# Antibody Fv substitutions against a ParE-like toxin domain

The target is a ParE-like toxin domain-containing protein from Enterobacterales: MKMTELVPGVLTSPGVPPASQRKAVEQVNRFRRGERNYHELKERGFGYFKIDVGPDWRLLSRNKGLTWALLSHERYNNMRLK

The starting antibody Fv is: VH: QVQLQESGPGLVKPSETLSLTCTVSGFLTPGDFFHWVRQAPGKGLEWLGVIRYDGDTLYNTPFTSRLTISVDTSKNQFSLKLSSVTAADTAVYYCARNPYAGEAHWGQGTLVTVSS VL: EIVLTQSPDFQSVTPKEKVTITCRASQSIDDSVHWYQQKPDQSPKLLIKHDDILVSGIPSRFSGSGSGTDFTLTINSLEAEDAATYYCQQDYGAHATFGQGTKLEIK

Here is the predicted structure of the unmutated complex.
């Protein structure tokens, strides 16, 4: 599936509602300001971070927050194991 | 605009510690990432490691026993120490900064020669 | 570790021709590939980010494409100033890596 860049370093799945996109961008802005608004995932090792965006959407980073992918909850569950 | 400048000795003796400093100017945030990358003469780019401004580090696997990257927030500097150097460590060393993937600002590079 | 293998290592090209450089990843890395240009005695310069996004200020003759494991940098009509070494770079995981480089020369 082709992701598109919503803002620098934040890639979004198609079909994410605009309100959820805006919430995701704000969460990444908080991370970039030094807030620890993420959960570190240990299942796949070092550097996987998650931020919840409401009940339906998730931000996933595999590289300590350099890149964030905005995903459906279902796709996030599949991709966090990769 | 962020600008980076590498500094340190251009010549290091074998078995000693290579020590470099990257001085960063411009606005920085706690979420910024700072990398060290090197390039042996005539060779390709080799990523050494990364530090966030808040001190979190990660090193490339071959270097985990010899490499230390640190940050001095009071001076807007981050540094590289590579211990037990050999001639194979002769390279141009670059520092680079990005707040996120796909956006990077590089220093001009500094040549370090390991020779007796 | 994710290994990036570029092809070719070297290419000599006539001006105005189309140039294609490939980068193959040892595992799927989604769109997490970036392309750099490096001229002699200069720092690397970012051309393309996230597979196919042209960086502001880079000429439109440069483009990127691909996905998963196979990625391509294209220079649609080569200019003399495009003689350089080109690197793909990935940051899919926490450990970044570079391809070995592709040197372009002008005939």
């Amino acid at each position: 599936m082709k992701m598109t860049e919503l803002v620098p370093g934040v890639l979004t799945s198609p079909g994410v509602p605009p309100a959820s996109q805006r919430k995701a961008v704000e969460q990444v802005n908080r991370f970039r300001r030094g807030e620890r608004n993420y959960h570190e995932l240990k299942e796949r090792g070092f550097g996987y971070f998650k931020i919840d965006v409401g009940p339906d959407w998730r931000l996933l980073s595999r590289n300590k927050g350099l890149t964030w992918a905005l995903l459906s909850h279902e796709r996030y569950n599949n991709m966090r194991l990769k | 605009q962020v600008q980076l400048q590498e500094s340190g000795p251009g010549l290091v003796k074998p078995s000693e510690t290579l020590s470099l400093t990257c001085t960063v100017s411009g606005f920085l945030t706690p979420g910024d990432f700072f990398h060290w990358v090197r390039q042996a003469p005539g060779k390709g780019l080799e990523w050494l490691g990364v530090i966030r401004y808040d001190g979190d580090t990660l090193y490339n696997t071959p270097f985990t026993s010899r490499l230390t990257i640190s940050v001095d927030t009071s001076k807007n500097q981050f540094s590289l120490k590579l211990s037990s150097v050999t001639a194979a460590d002769t390279a141009v060393y670059y520092c680079a900064r990005n707040p996120y993937a796909g956006e990077a600002h590089w220093g001009q590079g500094t040549l370090v020669t390991v020779s007796s | 570790e994710i290994v990036l293998t570029q092809s070719p290592d070297f290419q000599s090209v006539t001006p105005k021709e189309k140039v294609t450089i490939t980068c193959r990843a040892s595992q799927s890395i989604d769109d997490s590939v970036h392309w750099y240009q490096q001229k002699p005695d200069q720092s690397p310069k970012l051309l393309i980010k996230h597979d196919d996004i042209l960086v502001s200020g880079i000429p439109s003759r440069f483009s990127g494409s691909g996905s998963g494991t196979d990625f391509t940098l294209t220079i649609n009509s080569l200019e003399a100033e495009d003689a350089a070494t080109y690197y793909c770079q990935q940051d899919y995981g926490a450990h970044a890596t570079f391809g070995q480089g592709t040197k372009l020369e002008i005939k």

The site is mostly loops and is rich in basic side chains. The heavy chain meets target Phe31 to Gly34, at the end of a helix, and the light chain meets target Lys2, Glu5 and Leu11. Both reach the target loop from Arg62 to Leu66.

Binder residues are labelled heavy or light, and all others belong to the target. Numbering runs sequentially along each chain, without an antibody numbering scheme. All structures and outcomes here are computed, with nothing measured in a lab. Each mutant is compared with the parent, meaning the best design up to that point.

## Heavy p.Arg52Val and heavy p.Thr57Met

Together, these CDR-H2 substitutions make predicted binding weaker. Heavy Arg52 rests against target Phe31, whereas the shorter valine meets Lys64, and heavy Met57 adds only a glancing contact with Phe46. Heavy Pro30 and Gly31 also lose contacts with target Arg32 to Gly34, which may outweigh new packing by CDR-H3. The parent stays.

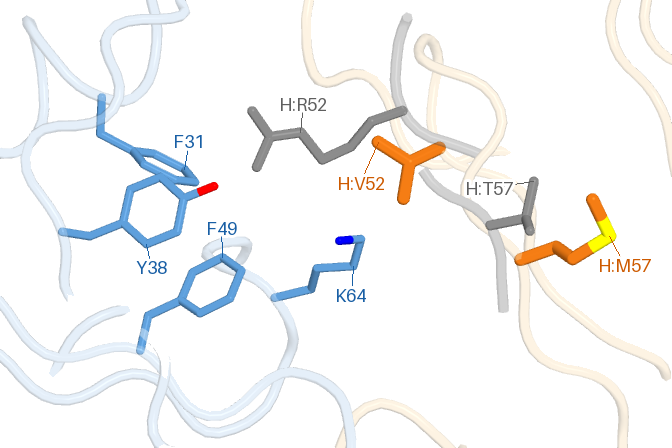
Heavy p.Arg52Val and p.Thr57Met near target Phe31 and Lys64, with old side chains gray, new ones orange and target residues blue. Throughout, dashed lines are the polar contacts of just the one model drawn; only those that persist from model to model count as bonds in the text.

## Heavy p.Phe33Lys and light p.His50Val

This mutant is expected to bind the target far worse. In the parent, heavy Phe33 lies against target Lys64, Gly65 and Leu66, while light His50 hydrogen-bonds to Glu5 and touches Leu11. The mutant cannot be placed reliably on the target. Putting a positive charge beside Lys64 is a plausible cause, but either substitution could be responsible.

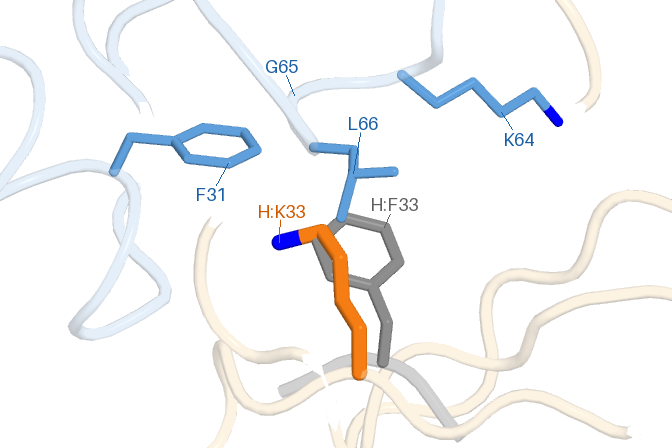
Heavy p.Phe33Lys beside target Phe31, Lys64, Gly65 and Leu66.

## Heavy p.Arg52Asp

The computed verdict on heavy p.Arg52Asp is greatly reduced binding. No dependable bound arrangement emerges. An acid might seem suited to this basic site, but aspartate, like valine, probably lacks the reach that lets arginine lie against target Phe31.

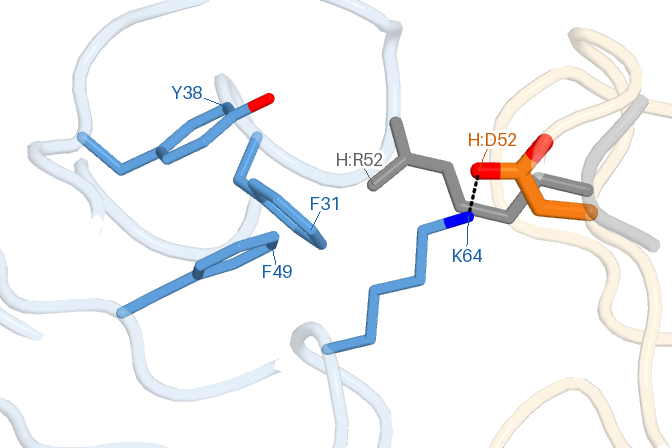
Heavy p.Arg52Asp with target Phe31, Tyr38, Phe49 and Lys64.

## Light p.Gly93Asn

Light p.Gly93Asn is flagged as about neutral for predicted affinity. Both residues only graze target Arg62 and Asn63 from CDR-L3, so the added amide finds no firm partner. Light Asp31 loses its salt bridge to Lys2 without an evident net cost. The parent stays.

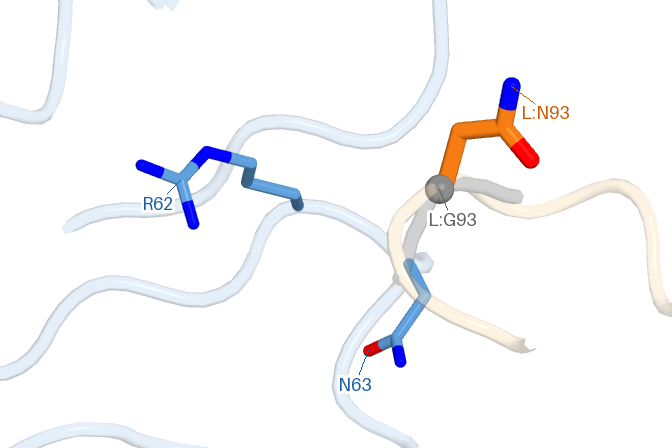
Light p.Gly93Asn next to target Arg62 and Asn63.

## Light p.Asp52Ser and light p.Asp91Asn

With this pair, modelled affinity increases relative to the parent. Light Ser52 gives up a salt bridge to target Lys2. Light Asn91 keeps its backbone hydrogen bond to Asn63 and adds packing against Leu66. A neutral amide may sit beside leucine more comfortably than a carboxylate does, although neither substitution is tested alone. Both pass into the new parent.

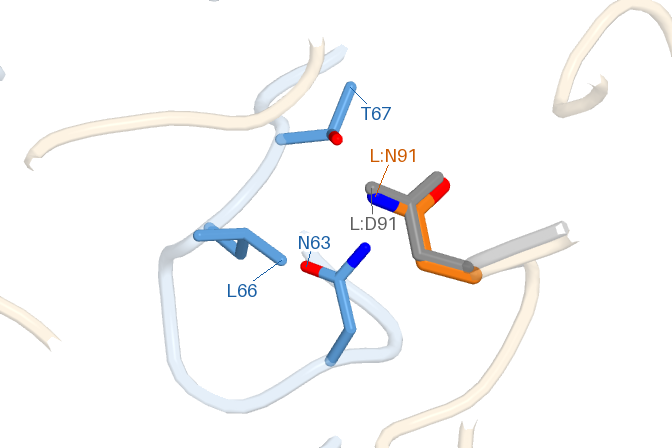
Light p.Asp91Asn with target Asn63, Leu66 and Thr67.

## Heavy p.Gly31Ile and light p.Asp30Val

These substitutions are predicted to weaken binding. Heavy Ile31 trades glycine's main-chain hydrogen bond with target Arg32 for packing against Phe31 and Arg32. Light Val30 cannot keep aspartate's salt bridge to Arg62, and the bridges from light Asp31 and Asp51 to Lys2 also disappear. The added nonpolar contact apparently does not repay these polar losses.

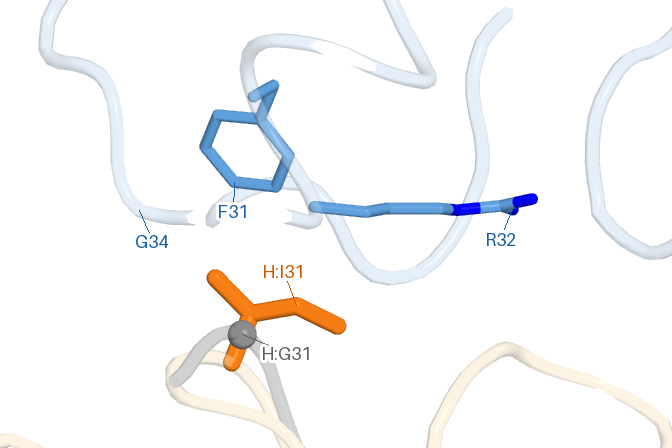
Heavy p.Gly31Ile near target Phe31, Arg32 and Gly34.

## Heavy p.Gly31Ile

The single heavy p.Gly31Ile mutant is also expected to bind worse. Packing again replaces the main-chain bond to target Arg32, and heavy Arg52 again leaves Phe31. Isoleucine is therefore unfavorable by itself, perhaps because its branched side chain keeps the CDR-H1 backbone from approaching the helix end.

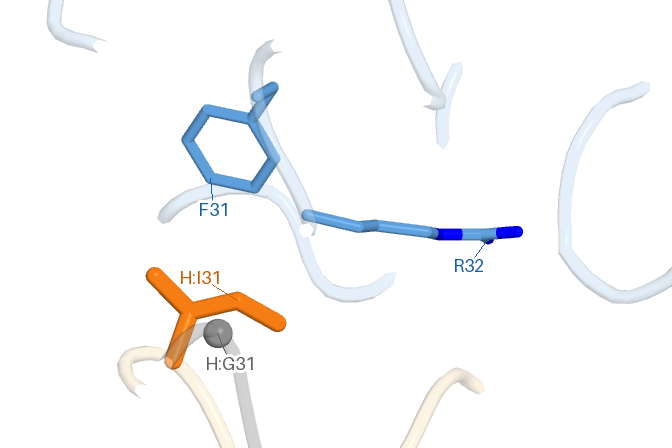
Heavy p.Gly31Ile against target Phe31 and Arg32.

## Heavy p.Ala101Gly and light p.Asp30Glu

The verdict on this pair is improved predicted binding. In CDR-H3, heavy Gly101 loses alanine's main-chain hydrogen bond to target Leu66 and only skims the surface. Light Glu30 keeps the salt bridge to Arg62 and, being longer, also reaches Met79. Heavy Arg52 moves from Phe31 to Lys64. Extra reach or a more flexible loop could explain the gain, and both substitutions are carried forward.

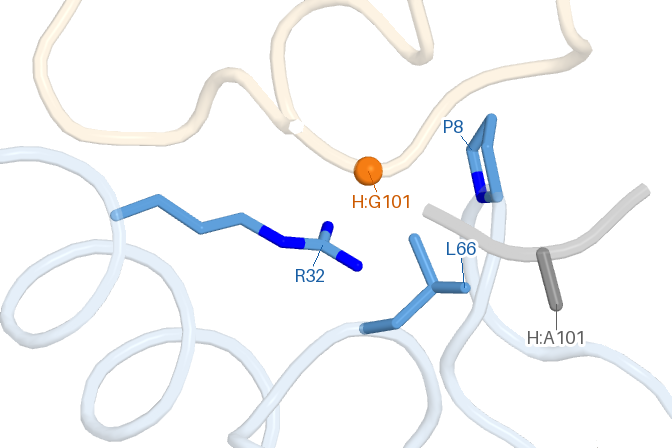
Heavy p.Ala101Gly near target Pro8, Arg32 and Leu66, with the old binder overlaid on the new pose.

## Light p.Asp31Gln

Light p.Asp31Gln is flagged for a predicted affinity gain. This CDR-L1 position loses its salt bridge to target Lys2, but glutamine lies along Lys2 and Met3 and hydrogen-bonds to the Met3 backbone. Light Tyr92 also gains a bond to the backbone of Lys82. An amide can both donate and accept hydrogen bonds, which likely suits exposed main chain. This mutant becomes the parent.

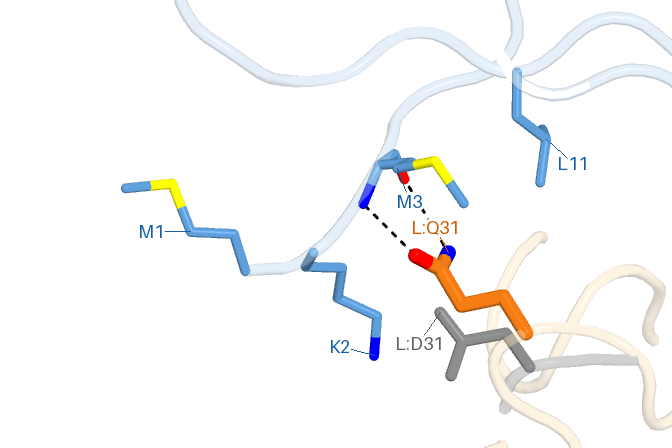
Light p.Asp31Gln with target Met1, Lys2, Met3 and Leu11.

## Light p.Gln31Lys

With light p.Gln31Lys, computed affinity falls far below the parent's. Lysine still touches target Met3 but loses the backbone bond and the Lys2 contact, and light Glu30 loses its bridge to Arg62. Repulsion from Lys2 may compound the missing hydrogen bond.

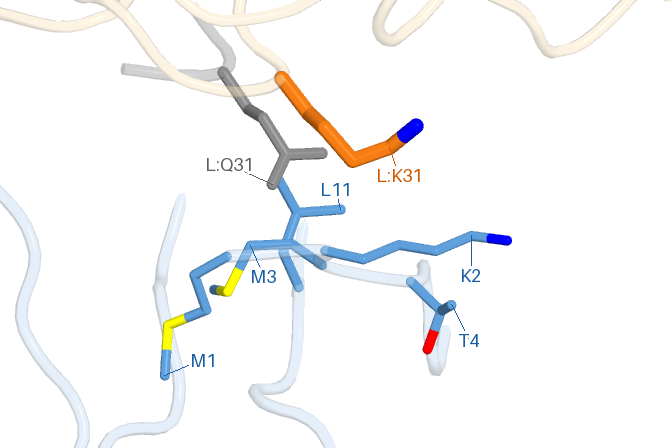
Light p.Gln31Lys beside target Met1 to Thr4 and Leu11.

## Heavy p.Gly101Ala and light p.Gln31Tyr

This combination makes modelled binding weaker. Restoring heavy Ala101 brings back the main-chain bond to target Leu66, while light Tyr31 leaves Lys2 and Met3 for Leu11. Losing glutamine's hydrogen bond is a plausible cost, but the two effects cannot be separated.

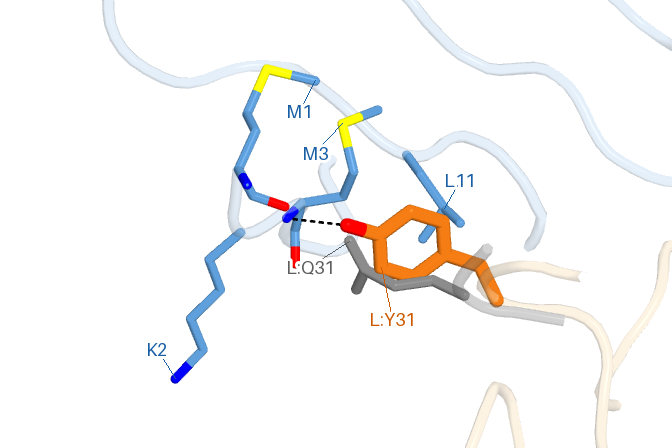
Light p.Gln31Tyr among target Met1, Lys2, Met3 and Leu11.

## Light p.Ile53Val and light p.Tyr92Met

This mutant is predicted to bind the target worse. Light Val53 loses only a faint contact with target Glu5. Light Met92 still leans on Arg62, but without tyrosine's hydroxyl it forms neither hydrogen bond, to Arg62 or to the Lys82 backbone.

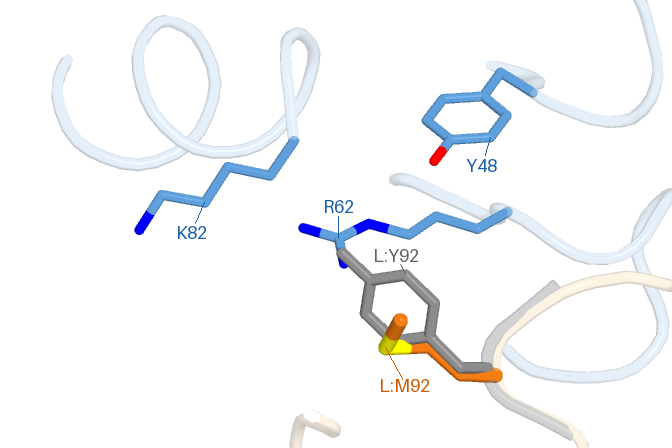
Light p.Tyr92Met with target Tyr48, Arg62 and Lys82.

## Light p.Ser52Trp and light p.Ile53Gly

The modelled verdict on these CDR-L2 substitutions is sharply reduced binding. The parent residues merely brush target Lys2 and Glu5, and their replacements make no lasting contact, so local losses do not explain so large a drop. Heavy-chain contacts also rearrange, suggesting that an altered loop changes how the whole Fv sits.

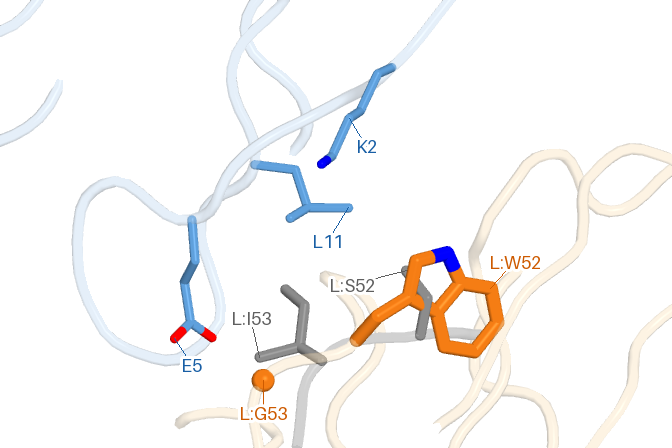
Light p.Ser52Trp and p.Ile53Gly near target Lys2, Glu5 and Leu11.

## Heavy p.Gly31Lys and heavy p.Leu58Asp

This pair is flagged as leaving predicted affinity about the same. Like isoleucine, heavy Lys31 exchanges the main-chain bond to target Arg32 for packing against Phe31 and Arg32. Heavy Asp58 forms a salt bridge to Lys64 where leucine has no stable contact, while light Ala94 loses its packing on Asn63 and Lys64. Gains and losses may cancel. The parent stays.

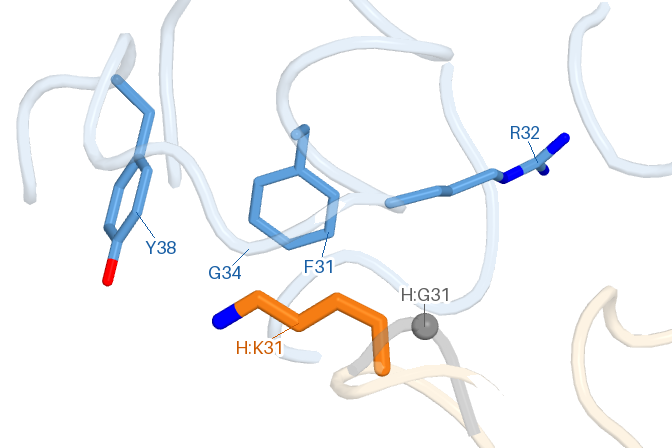
Heavy p.Gly31Lys with target Phe31, Arg32, Gly34 and Tyr38.

## Light p.Gln31Glu

With light p.Gln31Glu, expected affinity decreases relative to the parent. Glutamate still touches target Met3 but loses the backbone bond and the Lys2 contact, and light Tyr92 lets go of Lys82. Since the two side chains are nearly the same shape, glutamine's neutral, hydrogen-donating amide seems to be what matters.

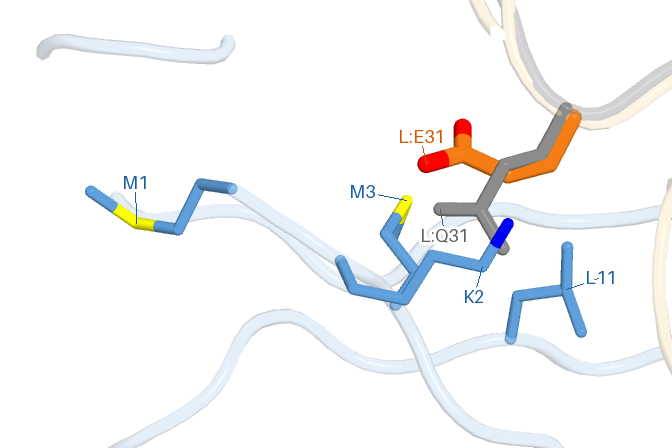
Light p.Gln31Glu beside target Met1, Lys2, Met3 and Leu11.

## Light p.Tyr92Met

On its own, light p.Tyr92Met makes predicted binding weaker. Methionine only grazes target Arg62 and Asn63, losing tyrosine's packing and its hydrogen bonds to Arg62 and Lys82. The substitution is thus costly even with light Ile53 intact, probably because a flat ring with a polar tip suits the arginine.

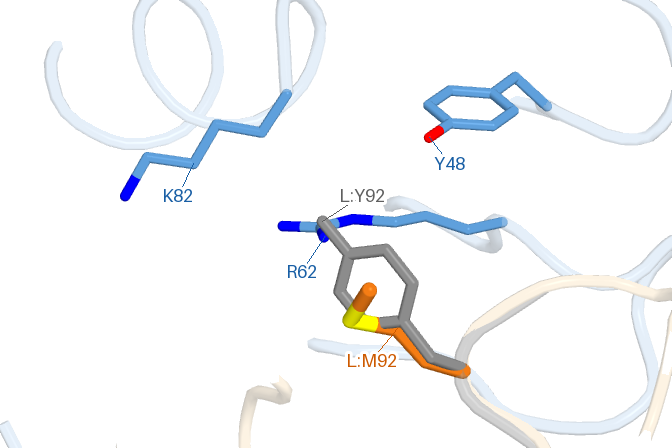
Light p.Tyr92Met near target Tyr48, Arg62 and Lys82.

## Light p.His50Gly and light p.Gly93Pro

This mutant is computed to bind far worse. Light Gly50 abandons histidine's contact with target Leu11. Light Pro93 improves on glycine's faint contacts, resting on Arg62 and making a main-chain bond with Asn63, but the Fv shifts and light Glu30 loses its salt bridge. Either the missing histidine or a stiffer CDR-L3 could drive the shift.

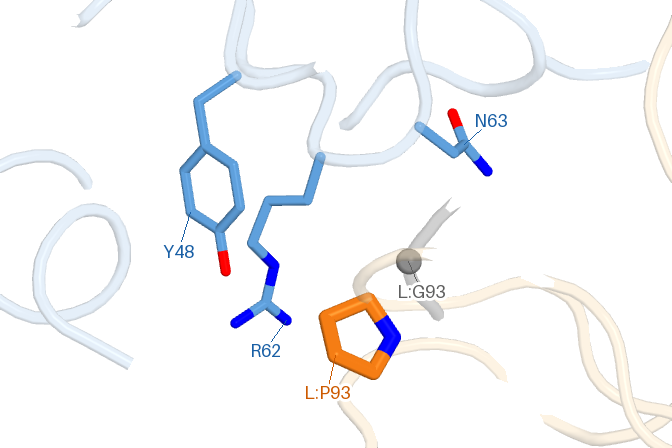
Light p.Gly93Pro with target Tyr48, Arg62 and Asn63.

## The resulting design

The best design overall is the parent established by light p.Asp31Gln: VH: QVQLQESGPGLVKPSETLSLTCTVSGFLTPGDFFHWVRQAPGKGLEWLGVIRYDGDTLYNTPFTSRLTISVDTSKNQFSLKLSSVTAADTAVYYCARNPYGGEAHWGQGTLVTVSS VL: EIVLTQSPDFQSVTPKEKVTITCRASQSIEQSVHWYQQKPDQSPKLLIKHDSILVSGIPSRFSGSGSGTDFTLTINSLEAEDAATYYCQQNYGAHATFGQGTKLEIK

It carries heavy p.Ala101Gly and light p.Asp30Glu, p.Asp31Gln, p.Asp52Ser and p.Asp91Asn. Its interface is modelled with confidence, and its predicted binding is far better than that of the starting Fv.

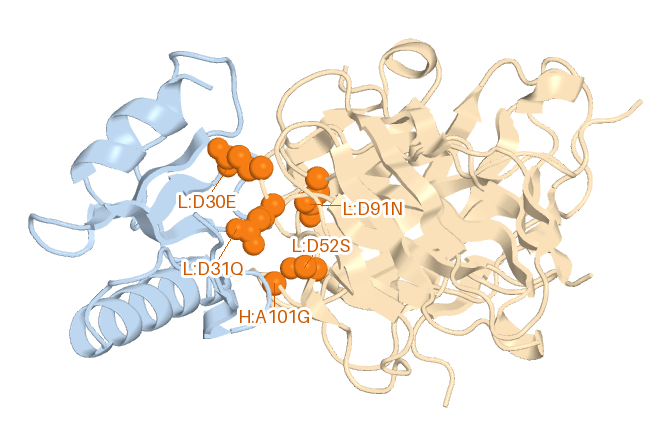
The whole final complex, with the target pale blue, the binder pale orange and side chains that differ from the start as orange spheres.

## What this target wants from a binder

The predictions favor a close hold on the target loop from Arg62 to Leu66. Arg62 takes an acid at light 30, tyrosine at light 92 and a main-chain bond from light Ala94, while the backbone of light Asn91 binds Asn63. Lys64 pairs with heavy Asp56 and is flanked by the aromatic heavy Phe33 and the long heavy Arg52.

Near the target's N-terminus, they favor a neutral amide at light 31 that bonds to the Met3 backbone, even at the price of a salt bridge to Lys2. Light Lys49 supplies a positive charge for Glu5, and the ring of light His50 covers Leu11. At the helix end, glycine at heavy 31 preserves the main-chain bond to Arg32.

The predictions disfavor charged residues at light 31, aspartate at heavy 52, isoleucine at heavy 31 and methionine at light 92. Replacing heavy Phe33 or light His50, or putting tryptophan and glycine at light 52 and 53, also looks risky, although that evidence comes only from paired substitutions.